# Varying a minibinder against ATP synthase subunit delta

The target is ATP synthase subunit delta from *Solidesulfovibrio magneticus*.

Target sequence: MTGNIVARRYAKALFALAKKAGKKAPAEYGKDLEAFASVLEGSPDLLKVFANPIISADVKKSVLSGVAGKIGLKPMVINFLSLLADKDRLPCVLEVSALYRTLLDEAEGVMRGQLVTAFALADARQDQIKVKLEKQSGKKLVLSFAVDPSIIGGVVLKVGDKVLDASLRAQLEILKEQIKRGE

Starting binder sequence: MRKLSPEELIFYKLEKKEFEYLLDKIKKGEKITDPEKLFMLAFIFGYKEVYPDEIEEYIKELKEHQ

All structures and binding changes described here are computational predictions rather than experimental observations.

## 1. M1→P

M1→P likely makes the binder tighter than the starting design. Neither methionine nor proline at this loop position keeps a steady contact with the target, so the contacts do not explain the gain. This design becomes the incumbent, on which further mutations are made.

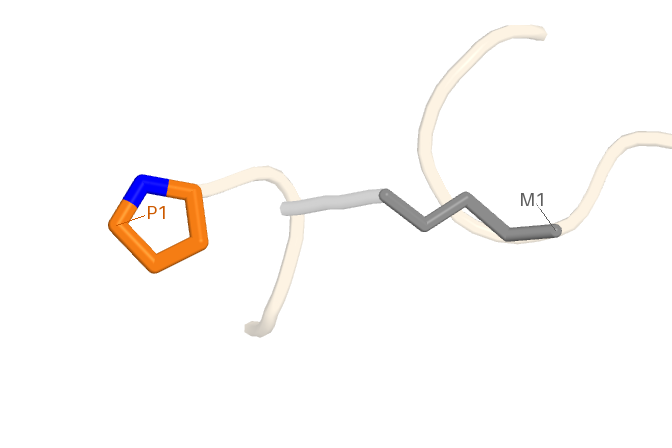
M1→P with the old binder laid onto the new pose, the old side chain gray and the new orange; target residues, otherwise blue, are too distant to draw. Throughout, dashed lines are the polar contacts of just the one model drawn; the text goes by what most predictions agree on, which may be fewer bonds.

## 2. P35→K

The prediction for P35→K is a large improvement. Proline, in the binder's second helix, rests against target N79. Lysine lies along target S82 and L83, hydrogen-bonds to S82 and forms a salt bridge with D86, while binder L38 gains contact with target M76 and N79. These additions plausibly outweigh the nearby like charge of target K61. The incumbent now carries K35.

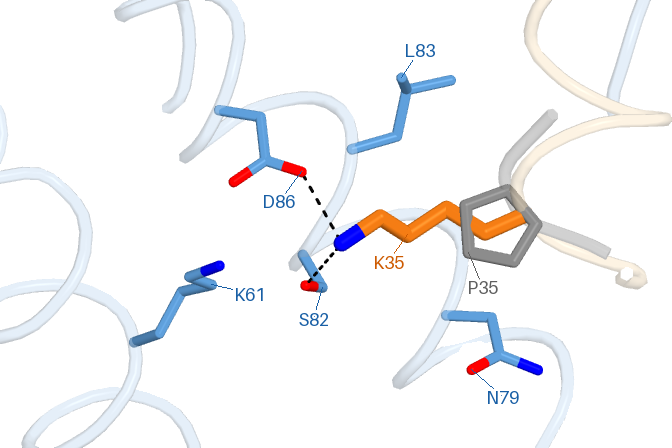
P35→K with target K61, N79, S82, L83 and D86.

## 3. A42→I

For binding to the target, A42→I is predicted to be strongly detrimental. Alanine, in the second helix, sits against target Y10. Isoleucine also reaches A13 and F80, but the pose shifts and binder D34 and K35 lose their packing against target M76 and L83, respectively. The branched side chain seems too bulky here, and A42 stays.

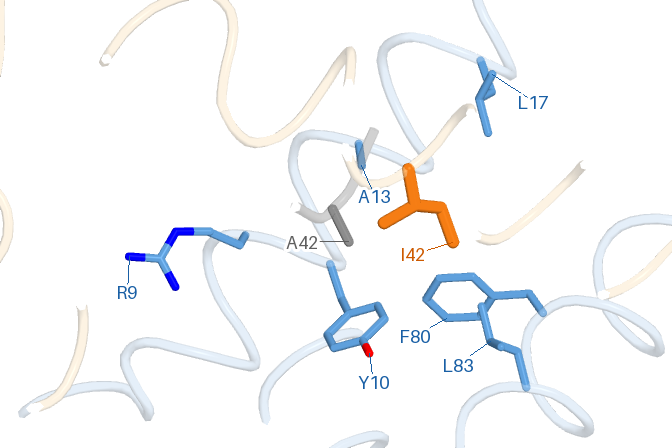
A42→I with target R9, Y10, A13, L17, F80 and L83.

## 4. A42→K

A42→K likely makes the binder far looser than the incumbent. No reliable bound arrangement emerges, so there are no new contacts to inspect. A long, charged side chain probably cannot fit where alanine meets target Y10.

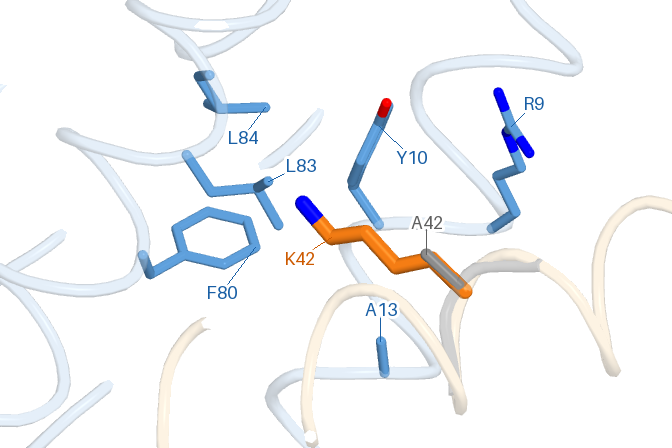
A42→K laid onto the incumbent's pose, with target R9, Y10, A13, F80, L83 and L84.

## 5. L41→P

The computed result for L41→P is a large setback. Leucine makes hydrophobic contact with target A13 and L17, whereas the proline design cannot be placed with confidence. Proline lacks a backbone amide hydrogen and may disrupt the binder's second helix.

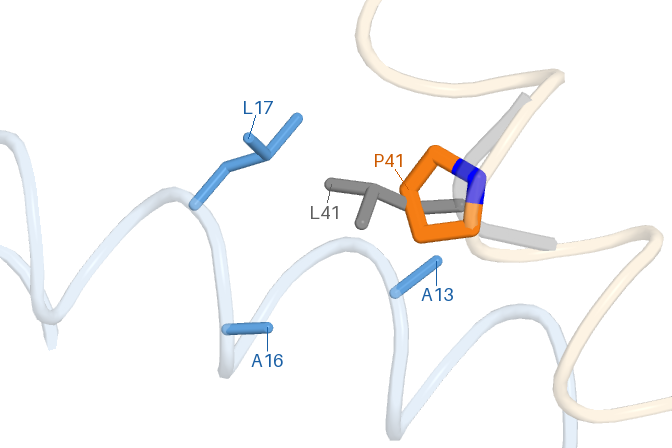
L41→P with target A13, A16 and L17.

## 6. K35→Y/G46→Q

K35→Y/G46→Q is expected to harm binding greatly. Tyrosine still lies against target S82 and L83, but gives up the S82 hydrogen bond and trades the D86 salt bridge for a hydrogen bond. Glutamine presses against target R9, which glycine only grazed, and binder E15 switches from target R9 and R89 to K87. Disturbed charge pairing from either mutation could be responsible.

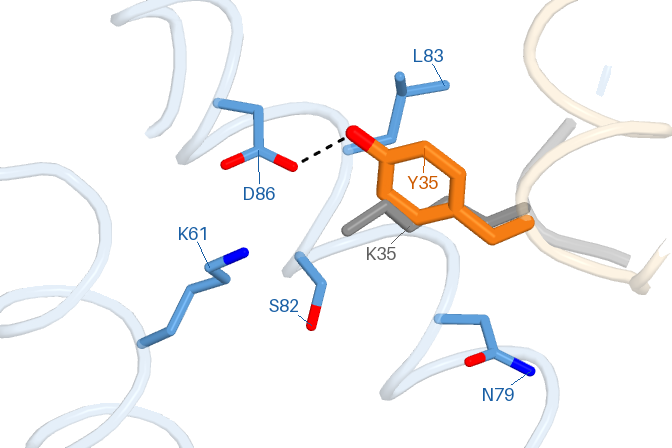
K35→Y with target K61, N79, S82, L83 and D86.

## 7. L38→M/L41→W

Relative to the incumbent, L38→M/L41→W likely gives a much looser binder. Methionine retains contact with target L17, M76, N79 and F80 but loses L14. Tryptophan touches target A13 and L17, as leucine did, gaining no partner for its bulk. Either second-helix mutation might fit this largely hydrophobic surface poorly.

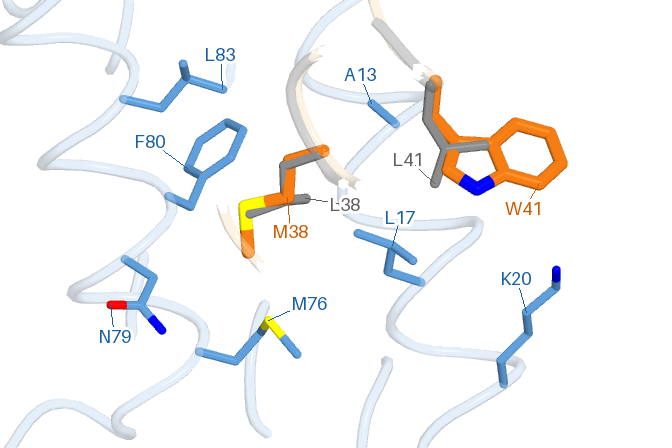
L38→M/L41→W with target A13, L17, K20, M76, N79, F80 and L83.

## 8. E18→M

E18→M amounts to a large predicted setback. Glutamate, in the binder's first helix, forms a salt bridge with target K87, while methionine finds no lasting partner. Binder E15 also loses its bridge to target R89. This basic patch appears to favor negative charge opposite it.

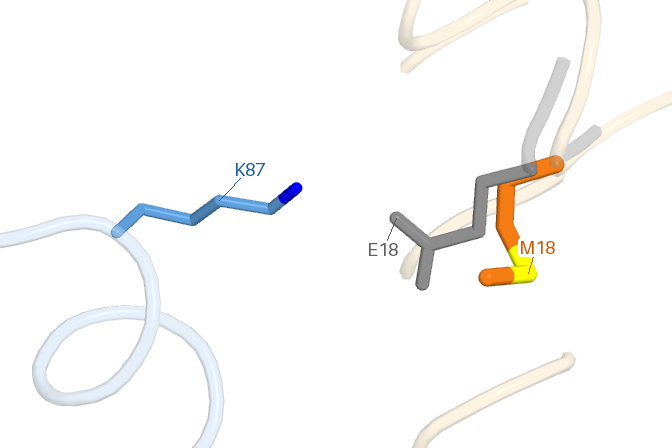
E18→M with target K87.

## 9. F39→S

For modelled binding, F39→S is about neutral. Phenylalanine, in the second helix, contacts target L83 and K87. Serine keeps only L83, and binder L38 loses touch with target N79. The aromatic ring seems dispensable, but without a gain the incumbent keeps F39.

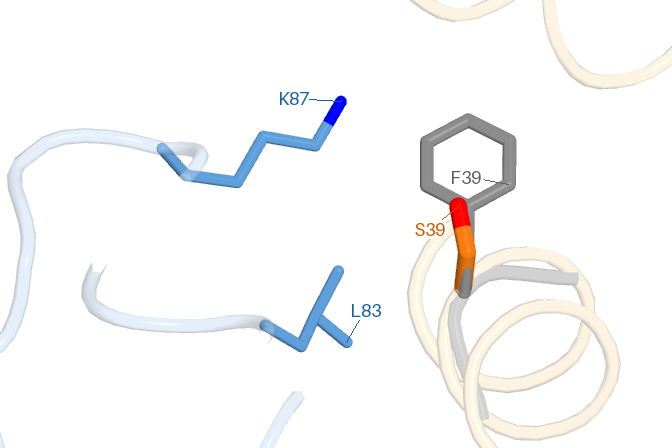
F39→S with target L83 and K87.

## 10. G46→Y

G46→Y is predicted to loosen binding greatly. Glycine, in the second helix, only brushes target R9, and with tyrosine the binder has no dependable placement. There may be too little room for a ring.

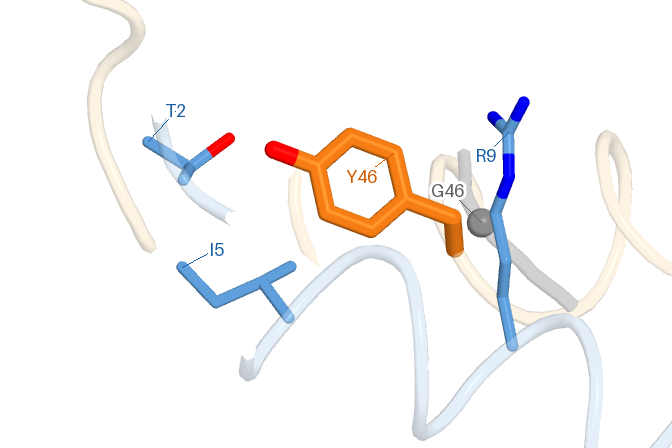
G46→Y with target T2, I5 and R9.

## 11. F11→E/L41→A

The prediction for F11→E/L41→A is an improvement. In the first helix, phenylalanine has no steady partner, whereas glutamate forms a salt bridge with target R89. Binder E15 moves from R89 to target K87, replacing binder E18 there. Alanine at 41 keeps target A13 but lets go of L17. The new charge pairing is a plausible cause, though neither mutation is tested alone. Both enter the incumbent.

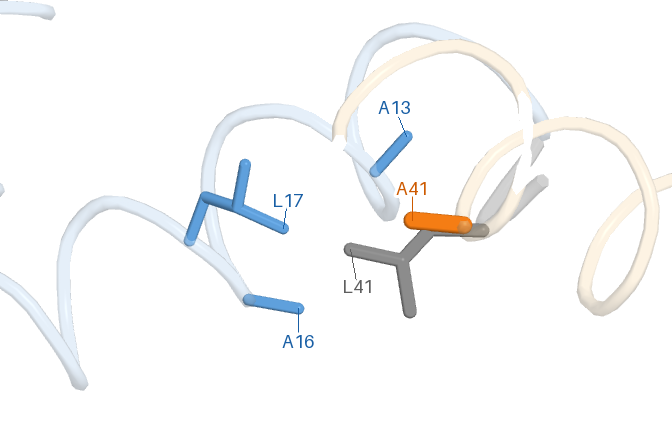
L41→A with target A13, A16 and L17.

## 12. F39→L/F45→P

For binding, F39→L/F45→P is computed to be highly detrimental. Leucine keeps target L83 but loses K87. Binder F45 spans target R9, K12, A13 and A16, whereas proline reaches only R9 and K12 and may distort the second helix. Since position 39 tolerates serine in design 9, proline is the likelier cause, though it is not isolated.

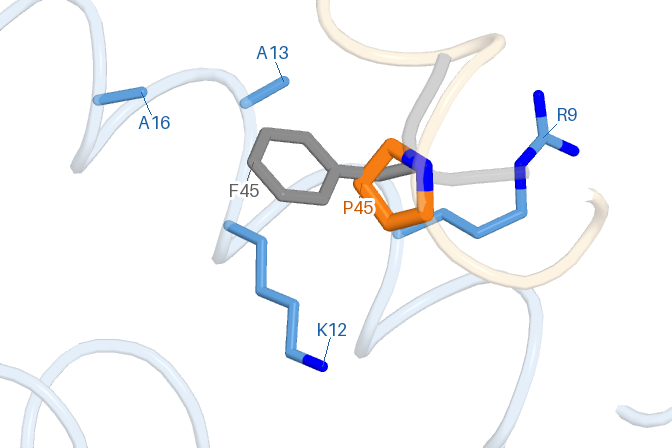
F45→P with target R9, K12, A13 and A16.

## 13. E15→L

E15→L likely leaves the binder far looser than the incumbent. This first-helix glutamate bridges to target R9 and K87, both of which leucine merely skims. Binder A42 also loses its backbone hydrogen bond to R9. Binder E18 regains K87 and binder Y47 hydrogen-bonds to R9, but these apparently cannot replace the missing carboxylate.

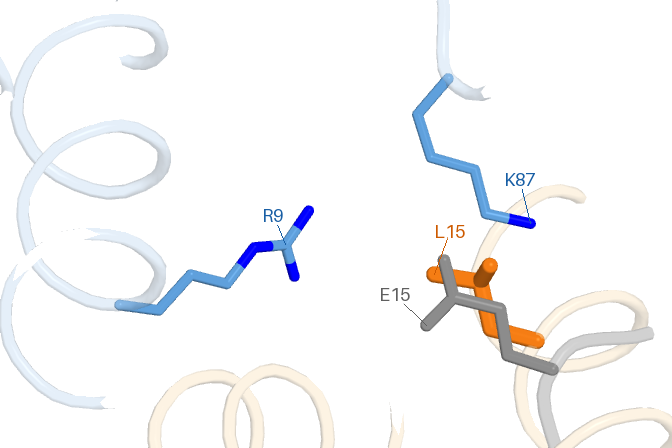
E15→L with target R9 and K87.

## 14. E11→S/K35→G

The modelled result for E11→S/K35→G is a setback. Neither new residue holds a target contact. The salt bridges to target R89 and D86 disappear, along with lysine's contacts with N79, S82 and L83, and binder E15 loses target K87. Both mutations may contribute.

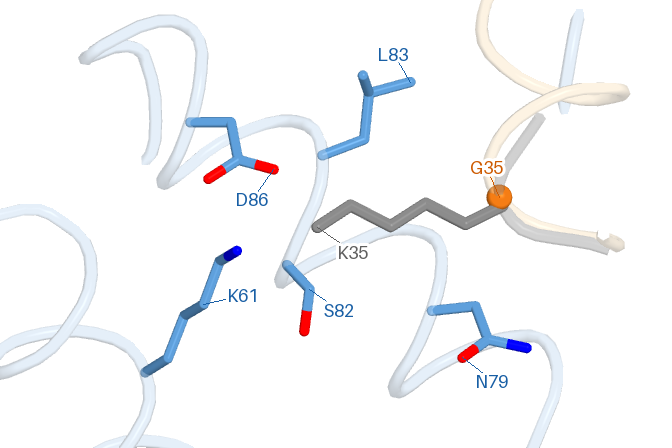
K35→G with target K61, N79, S82, L83 and D86.

## 15. L38→D/F45→E

L38→D/F45→E is expected to be very detrimental to binding, and no credible complex is obtained. In the incumbent, L38 nestles among target L14, L17, M76, N79 and F80, while F45 covers target A13, A16 and their neighbors. Burying carboxylates on these mostly nonpolar surfaces probably costs too much lost hydration.

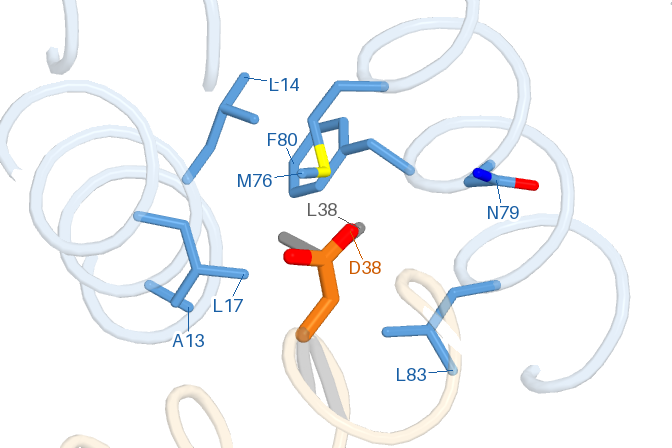
L38→D laid onto the incumbent's pose, with target A13, L14, L17, M76, N79, F80 and L83.

## 16. L38→V

L38→V likely makes a looser binder than the incumbent. Valine keeps target L17 and F80 and adds L83, but loses L14, M76 and N79. Binder F39 and F45 also lose target K87 and R9, respectively. Hydrophobicity alone seems insufficient without leucine's reach and shape.

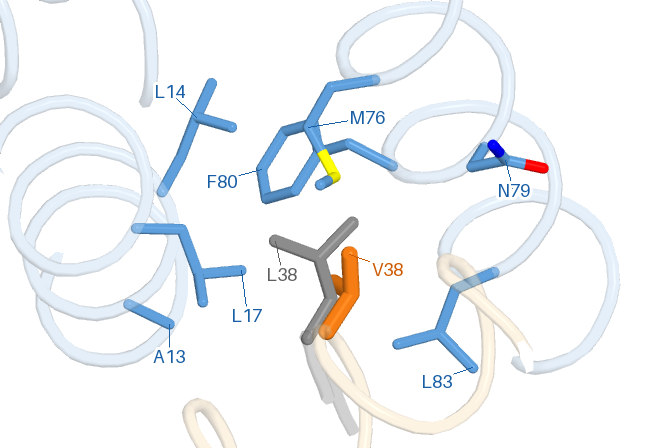
L38→V with target A13, L14, L17, M76, N79, F80 and L83.

## What the target wants from a binder

The best overall is design 11, carrying M1→P/F11→E/P35→K/L41→A. It is predicted to bind far better than the start, with a confidently modelled interface.

Final binder sequence: PRKLSPEELIEYKLEKKEFEYLLDKIKKGEKITDKEKLFMAAFIFGYKEVYPDEIEEYIKELKEHQ

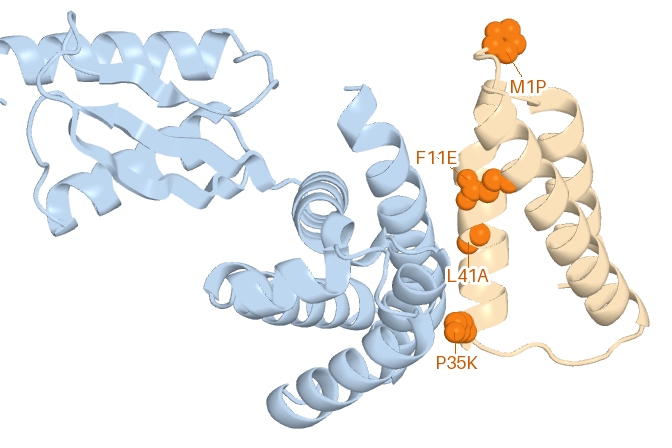
The final complex, with the target pale blue, the binder pale orange and side chains that differ from the start as orange spheres.

The predictions favor a closely fitted hydrophobic face on the binder's second helix: leucine at 38 against target L14, L17 and F80, a small alanine at 42 against target Y10, and phenylalanine at 45 across target R9, K12, A13 and A16, although 45 is only varied alongside other positions. Binder position 41 accepts alanine, at least together with E11, and 39 can do without its ring.

Around that face, they favor complementary charges. Binder K35 pairs with target D86, and glutamates at 11 and 15 meet target R89, R9 and K87. Binder E18 is worth retaining, although it is tested only before E11 arrives. Proline at binder position 1 is favored for no evident structural reason.

The predictions argue against larger side chains at binder positions 42 and 46, proline in the middle of the second helix, acidic residues on the hydrophobic face, a shorter side chain at 38, and removing the charges that pair with the target.